The starting design was a 63-residue minibinder that rested two helices and a loop against the ribosome maturation factor RimM from Terrabacteria group bacterium ANGP1. All structures and binding effects described here were predicted by computation, and none was measured.

Target sequence: MVAPAGHRRKRVAGAQRPRGSGGSEDRIIVGEVVGAHGVRGDVRVAPVTDFPDRLLGLADAVLVSAGAARPVRVERSGRSGRVVLMKFQGTGTRGAAEALRGATVEIPARDALPLPPGQFYTFQVIGLEVRTPEGKAIGRIVDILRTGSNDVYVVRPPEGGEILLPAVDSVVQRIDIGAGELVARLPEWTS

Starting design: MPHVELSPEQLRALREFKREFDARNGPGTDRYEEKAPPELLQFLSENGFTAAEKRAGVREFFQ

The two are predicted to dock like this:
Amino acid sequence: MVAPAGHRRKRVAGAQRPRGSGGSEDRIIVGEVVGAHGVRGDVRVAPVTDFPDRLLGLADAVLVSAGAARPVRVERSGRSGRVVLMKFQGTGTRGAAEALRGATVEIPARDALPLPPGQFYTFQVIGLEVRTPEGKAIGRIVDILRTGSNDVYVVRPPEGGEILLPAVDSVVQRIDIGAGELVARLPEWTS
Amino acid sequence: MPHVELSPEQLRALREFKREFDARNGPGTDRYEEKAPPELLQFLSENGFTAAEKRAGVREFFQ
């Protein structure tokens, strides 16, 4: 009666980590302004794949444009097809809205919606220290290759090079975001 | 790391591996999803792909 094992055991969402994170809190990108809408300052914002609904109901955000970040308040938002129409306080004309083309809409990483147990955002996994079950330090995760199935973690040892580990249960034994570590059993072919 | 193109020989070997893997496991099944990344990475390692070439091989396999 029970379905065969199946399972995605770990999933990493594709939200990108903004460059130049500073201070005590990192941000994540949840959308990109793709153009103006109307004449009152509304913009069309394309949501990122891993956060398709995060823009809806957003009250505060950071707009990053031309390398400059500024906090903004969202006066209204609503879905329109594949984009979210948004009105930011202080953006009141079509000209001002068009000037925002290419800006990213970002929120603090702490405000990301919770994922089901065993699932993690990319920003949570990048930077984790990889160790064997015996405690040997292997390196840090610096990238994730998305496959459509179990992902592949790219681990950089301190001596350089890269080790590619499949994110499957036989390899990844534990992920502890709070401790900043991931425990992996290395296959013999790993090098 | 710089972008790396796989050689024609590497592409042929990878495509043959994929063809045989797909025949055994059927694309789009749970078995395929669980088995493909570890078996692919083993194949790439055993056939002498560099780290950059392994990244390219992963992209090629899952296209």

On the binder's second helix, Leu41 sat in a hydrophobic patch formed by the target's Val152, Leu164, Leu165, Pro166 and Trp189. Around it, Pro37 met Asn150, Pro38 covered Pro166 and Val168, and Gln42 leaned on Trp189. On the third helix, Arg55 formed salt bridges with Asp143 and Glu162 and lay across Leu145 and Val154, close to the like charge of Arg156. Val58 touched Leu145, Phe62 touched Thr147, and Glu33, in the binder's loop, reached Ser149.

Every replacement was made in the binder, starting from the parent sequence, the best design up to that point. Residues numbered above 63 belong to the target, and lower numbers are the binder's unless stated otherwise.

The first design, p.Gln42Met/p.Arg55Met, was predicted to bind far worse than the parent sequence. No reliable binding arrangement emerged. Methionine could in principle cover Trp189 or Leu145, but it cannot offer arginine's hydrogen bonds to Asp143 and Glu162. That was a plausible cost, although the two replacements were not separated.

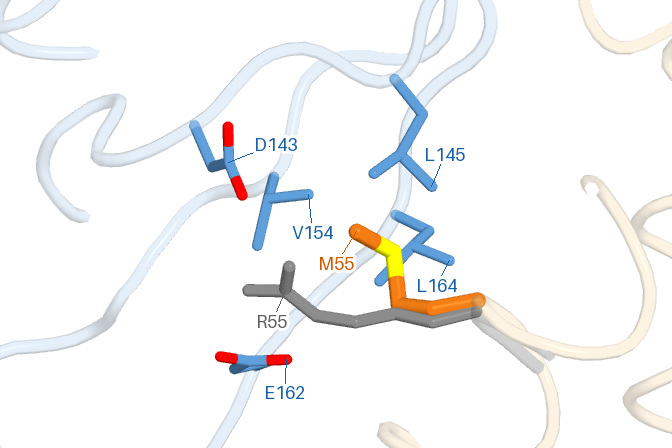
Position 55 with p.Arg55Met, laid onto the earlier pose near Asp143, Leu145 and Glu162, with the old side chain gray, the new one orange and target residues blue. These views use one predicted model apiece and draw its polar contacts as dashes; the discussion ignores those that don't recur across predictions.

The calculation favored p.Glu33His/p.Gln42Arg. His33 kept the contact with Ser149 and added a backbone hydrogen bond to Asn150, while Arg42 lay against Trp189 as glutamine had. Arginine's long chain and flat, charged tip suit an aromatic ring, so either replacement could have helped. Both entered the parent sequence.

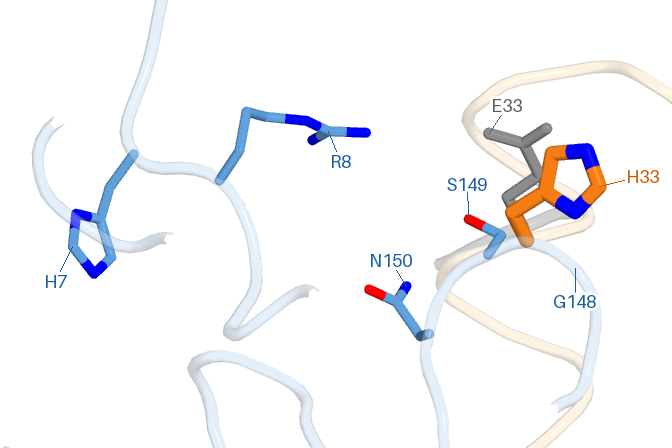
The p.Glu33His replacement beside the target's Arg8, Ser149 and Asn150.

For p.His33Leu/p.Phe62Glu, the predicted effect was strongly negative, and the complex could not be modelled with confidence. His33 and Phe62 had both touched the same target loop, at Ser149 and Asn150 and at Thr147 respectively. Putting a hydrophobic group by the polar residues and a charge in place of the ring may have disturbed that fit.

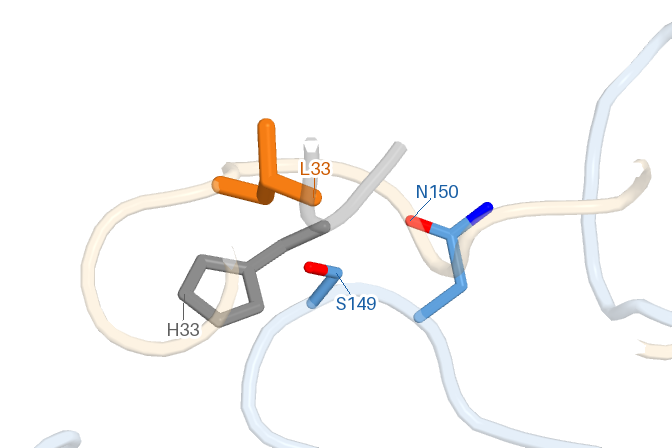
The p.His33Leu replacement with Ser149 and Asn150.

Next came p.Glu34Pro/p.Lys54Gln, which was predicted to improve binding. Glu34 had formed a salt bridge with the target's Arg8, whereas Pro34 made a backbone hydrogen bond to Asn150, and His33 lost its contacts. Gln54 only grazed Leu164, like the lysine before it, but Ala51 now reached Glu162. Proline restricts the backbone and may have steadied the binder's loop. The pair was carried forward.

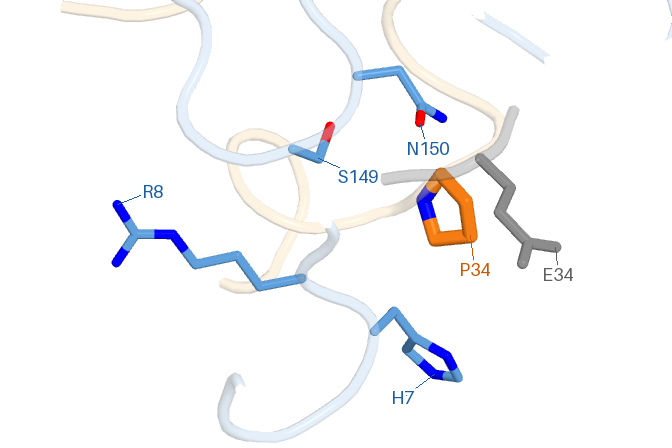
The p.Glu34Pro replacement near the target's Arg8, Ser149 and Asn150.

The design p.Arg31Phe/p.Pro37Gln/p.Pro38Trp/p.Arg42Glu was heavily disfavored by the calculation, despite new contacts. Phe31 made a backbone hydrogen bond to Ser149, Gln37 bonded to Thr147, Ser149 and Asn150, and Trp38 left Val168 to spread over Pro166, Val171, Pro187 and Trp189. Glu42 still touched Trp189, but Ser45 no longer did, and the Pro34 hydrogen bond disappeared. The larger side chains may have crowded the start of the helix.

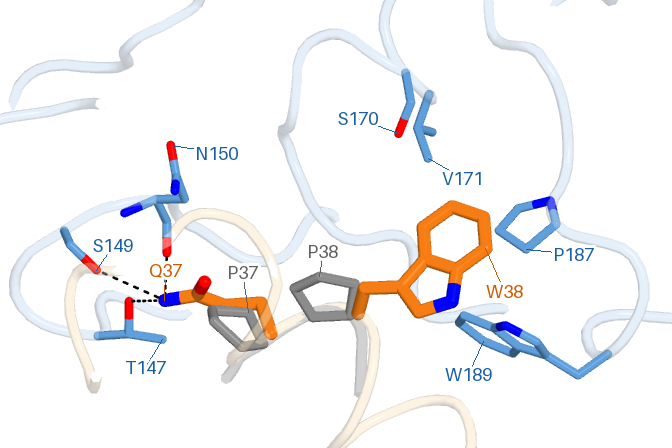
The p.Pro37Gln and p.Pro38Trp replacements among Thr147, Ser149, Asn150, Val171, Pro187 and Trp189.

With p.Tyr32Phe/p.Pro34Tyr/p.Arg42Tyr/p.Arg59Tyr, predicted binding was severely impaired and no dependable pose was found. In the parent sequence, Tyr32 had touched Gly148, Pro34 had bonded to Asn150, Arg42 had covered Trp189 and Arg59 had brushed Leu145. Losing the proline's rigidity and two positive charges could have mattered, but no single cause could be assigned.

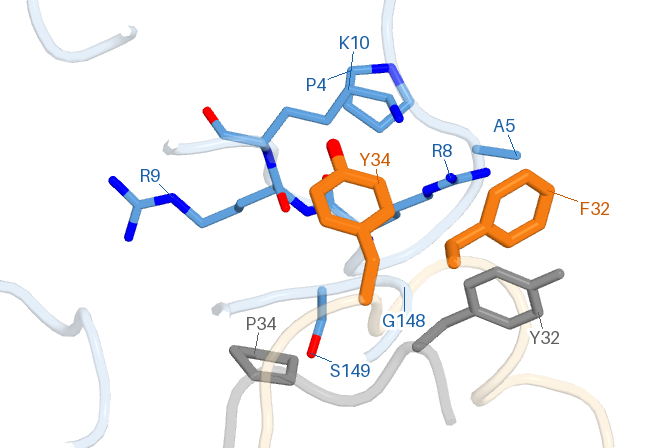
The p.Pro34Tyr and p.Tyr32Phe replacements, laid onto the earlier pose near the target's Arg8, Gly148 and Ser149.

The chemically milder p.Arg55Lys/p.Phe62Val was predicted to bind much worse. Lys55 retained the salt bridge to Glu162 and the contact with Leu145 and picked up Leu164, but it lost Asp143 and Val154. Val62 still met Thr147, with a smaller side chain. Positive charge alone seemed insufficient at position 55, though the missing ring at 62 may have shared the blame.

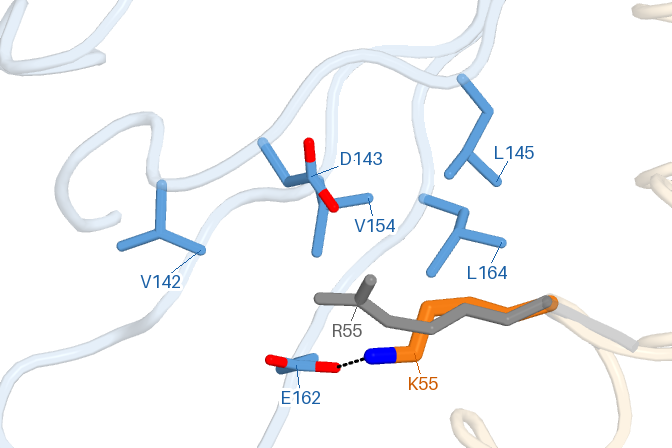
The p.Arg55Lys replacement among Asp143, Leu145, Val154, Glu162 and Leu164.

For p.Thr29Ser/p.Asp30Tyr/p.Pro37Ala/p.Ser45Ala, the predicted effect was positive. Positions 29 and 30 had no steady contact with the target before or after. Ala37 kept Asn150 but gave up Thr147, and Ala45 stayed against Trp189 without serine's hydrogen bond to its backbone. These contacts did not explain the gain, although alanine's preference for helices might have contributed. All four replacements joined the parent sequence, in which Arg42 also formed a salt bridge with Glu188.

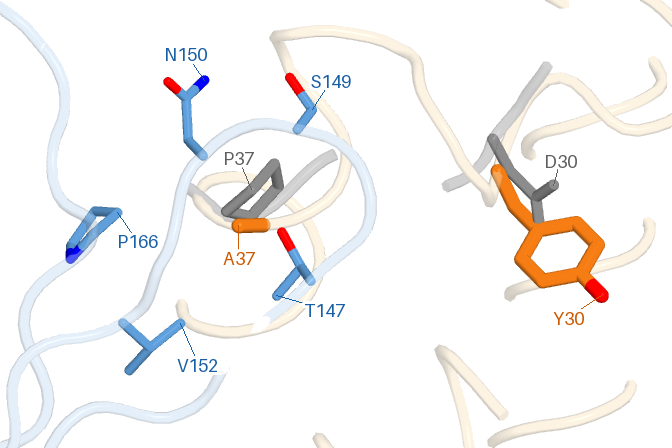
The p.Pro37Ala and p.Asp30Tyr replacements, drawn with Thr147, Ser149, Asn150, Val152 and Pro166.

The aromatic pair p.Arg42Trp/p.Gln54Phe was predicted to impair binding greatly. Trp42 touched Glu188 and Trp189 but could form no salt bridge, and Phe54 reached Trp189. Elsewhere, Ala37 lost Asn150, Leu41 lost Leu165 and Ala51 lost Glu162. Added bulk around Trp189 may have pushed the helices out of their close fit.

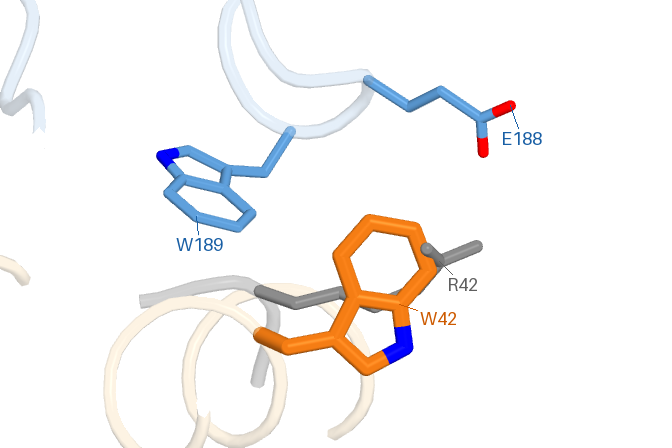
The p.Arg42Trp replacement beside Glu188 and Trp189.

The calculation strongly disfavored p.Ala51Arg/p.Arg55Tyr. Arg51 touched Gly161 and Glu162 and bonded to the Gly161 backbone. Tyr55 still covered Leu145 and Val154, but a hydrogen bond to Asp143 took the place of arginine's salt bridges. Arg31 gained a backbone bond with Gly148, while Ala37 left Asn150. Moving the positive charge a turn along the helix did not appear to reproduce the original arrangement.

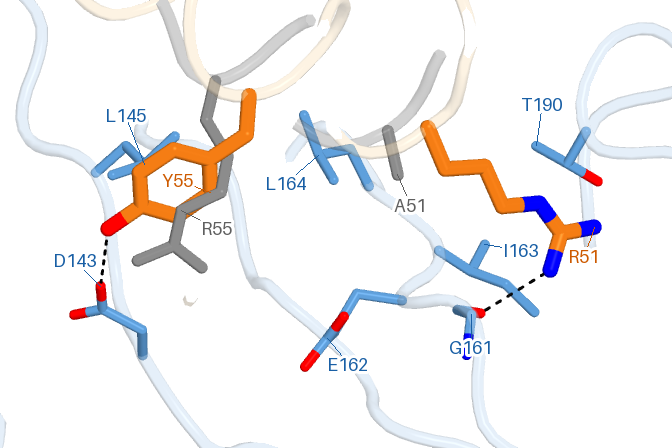
The p.Arg55Tyr and p.Ala51Arg replacements near Asp143, Leu145, Gly161 and Glu162.

Predicted binding was essentially unchanged by p.Tyr32Trp/p.Pro38Val, so the parent sequence stayed. Val38 covered Pro166 and Val168 just as proline had, suggesting that another compact hydrophobic residue could serve there. Trp32 lost the backbone hydrogen bond to Ser149, but His33 and Ala37 made their own, and Phe62 also reached that serine. The Arg42 salt bridge vanished with no evident net cost.

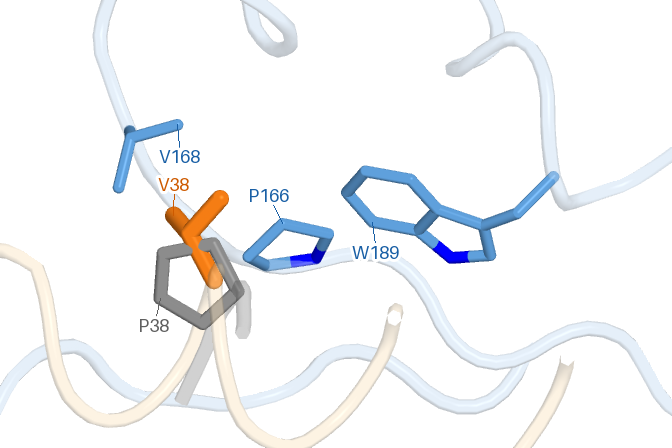
The p.Pro38Val replacement with Pro166, Val168 and Trp189.

The design p.His33Tyr/p.Pro38Met/p.Leu41Val/p.Arg42Phe was predicted to bind far worse, and its pose shifted. Val41 no longer reached Val152 or Leu165, and Met38 traded Val168 for Val171 and Trp189. Phe42 kept Trp189 without the salt bridge, while Tyr33 met the target's Pro4. The links from Pro34 and Ala37 to Asn150 and from Ala51 to Glu162 were lost. Valine was probably too short for the central patch, though it was never tested alone.

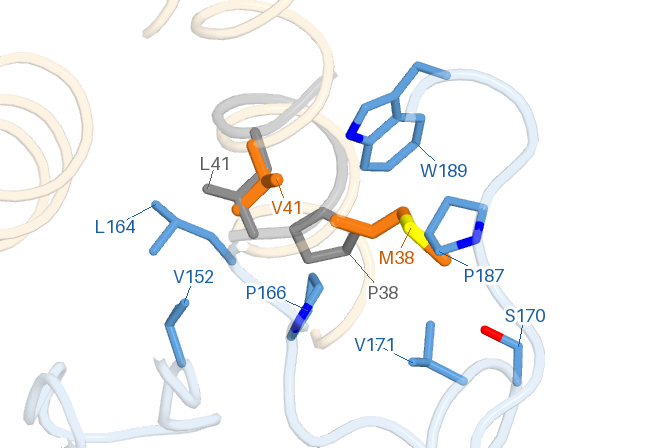
The p.Leu41Val and p.Pro38Met replacements near Val152, Leu164, Pro166, Val171 and Trp189.

A negative effect was predicted for p.Arg31Pro/p.Phe62Met. Pro31 made a backbone hydrogen bond to Ser149, which arginine had only skimmed, and Met62 kept Thr147 while adding a backbone bond with Gly148. However, Tyr32 lost its bond to Ser149 and Ala37 lost Asn150. The new bonds apparently did not offset the rearranged loop contacts or the loss of the ring.

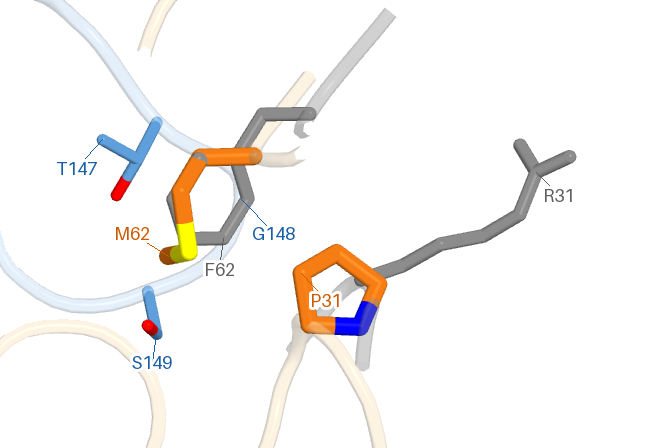
The p.Phe62Met and p.Arg31Pro replacements along Thr147, Gly148 and Ser149.

Restoring four starting residues with p.His33Glu/p.Arg42Gln/p.Ala45Ser/p.Gln54Lys was disfavored by the calculation. Ser45 regained its hydrogen bond to the Trp189 backbone, while Gln42 kept that ring but lost the salt bridge to Glu188. Glu33 and Lys54 made only glancing contacts. Ala37 and Ala51 both lost their target partners, suggesting a subtly different seating.

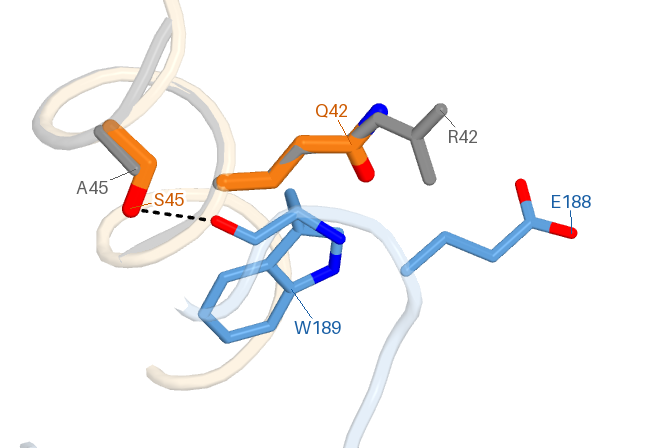
The p.Arg42Gln and p.Ala45Ser replacements beside Glu188 and Trp189.

For p.Met1Ile/p.Arg55Tyr, the predicted effect was about neutral, and the pair was not kept. Tyr55 again bonded to Asp143 and covered Leu145 and Val154. Ile1 settled against Val154 and Glu162, where methionine had made only faint contact with Arg156 and Glu162, and the Arg42 salt bridge was lost. Arginine was therefore replaceable at 55 in this setting. Either Arg51 had caused much of the earlier penalty, or Ile1 compensated here.

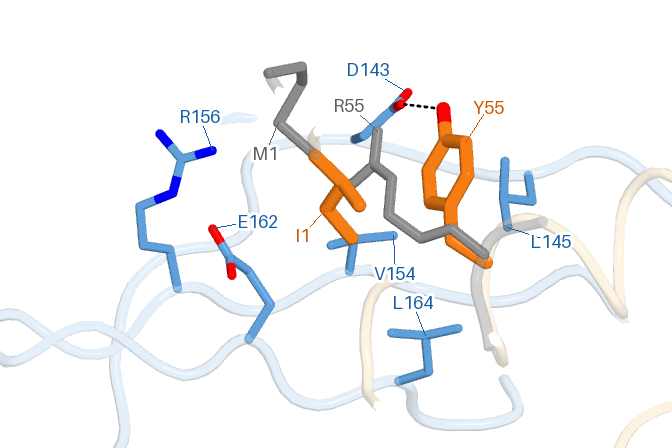
The p.Arg55Tyr and p.Met1Ile replacements near Asp143, Leu145, Val154, Arg156 and Glu162.

The design p.Asn47Arg/p.Gln54Lys was predicted to bind worse. Position 47 stayed out of steady contact, and position 54 still just brushed Leu164, so direct contacts explained little. As with the previous return to Lys54, Ala37 lost Asn150 and Ala51 lost Glu162. This hinted at an indirect advantage for glutamine, without isolating it.

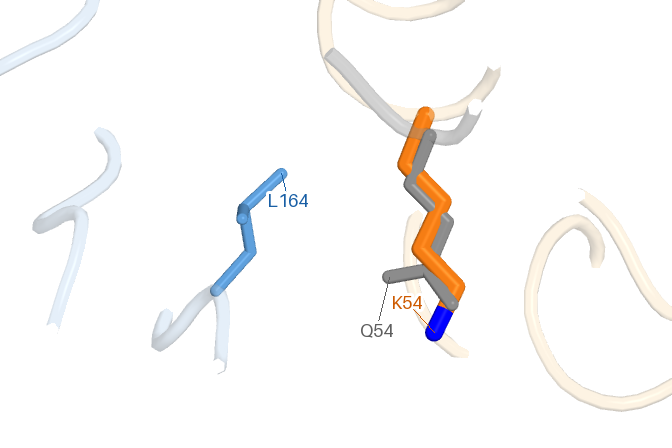
The p.Gln54Lys replacement beside Leu164.

With p.Met1Arg/p.Pro38Leu/p.Arg42Asn/p.Val58Ala, the predicted effect was large and negative. Arg1 came close to the like charge of the target's Arg19. Leu38 kept Pro166 but lost Val168, Asn42 kept Trp189 but lost Glu188, and Ala58 scarcely reached Leu145. Arg31 gained a backbone bond with Gly148 as Ala37 left Asn150. Repulsion and thinner hydrophobic coverage could both have contributed.

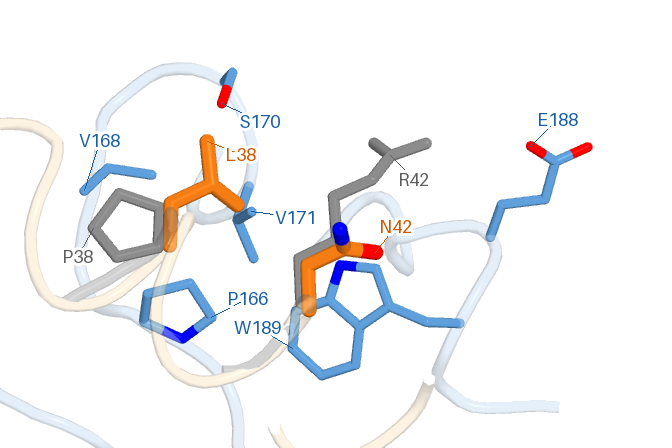
The p.Pro38Leu and p.Arg42Asn replacements near Pro166, Val168, Glu188 and Trp189.

The calculation was largely indifferent to p.His33Asp/p.Gly57Ala. Aspartate, like histidine, only skimmed Ser149, and position 57 made no steady contact as either residue. Both positions seemed peripheral by this stage, and the parent sequence was retained.

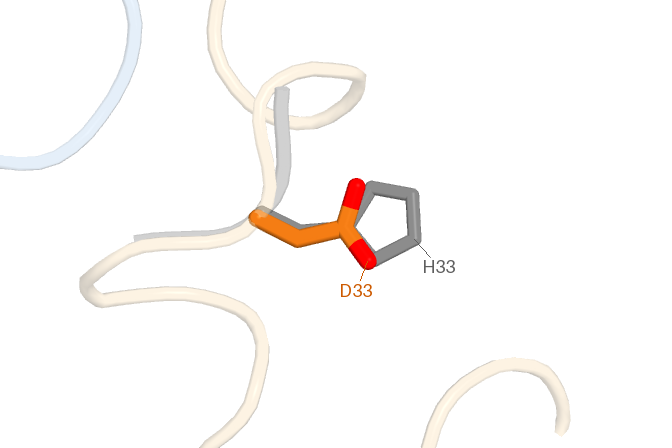
The p.His33Asp replacement, with no target residue close enough to be drawn.

The best design overall thus carried p.Thr29Ser/p.Asp30Tyr/p.Glu33His/p.Glu34Pro/p.Pro37Ala/p.Gln42Arg/p.Ser45Ala/p.Lys54Gln. It was predicted to bind far better than the starting design, with a confidently modelled interface.

Final design: MPHVELSPEQLRALREFKREFDARNGPGSYRYHPKAAPELLRFLAENGFTAAEQRAGVREFFQ

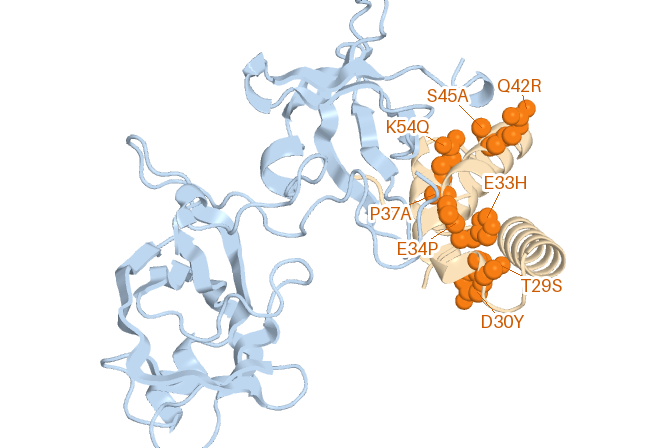
The whole final complex, with the target pale blue, the binder pale orange and the side chains that differ from the start as orange spheres.

Although replacements were always tested in groups, the predictions favored a consistent pattern. At the center were Leu41, long enough to span the hydrophobic patch from Val152 to Trp189, and a compact proline or valine at 38 over Pro166 and Val168. Arg42 and Ala45 suited Trp189, with the salt bridge to Glu188 apparently dispensable. Position 55 favored a side chain that could both cover Leu145 and Val154 and bond to Asp143, as arginine did and tyrosine could alongside Ile1. Val58 and Phe62 extended the hydrophobic cover to Leu145 and Thr147.

Along the target's Ser149 and Asn150, the favored arrangement used backbone hydrogen bonds from Tyr32 and Pro34, with a small residue at 37. Ala51 next to Glu162 and a neutral Gln54 accompanied that fit. The predictions disfavored designs with added bulk at 37, 51 or 54, large side chains at 38, aromatic residues at 42, shorter side chains at 41 or 58, or no ring at 62. New contacts generally brought no predicted benefit when they came at the expense of this close fit.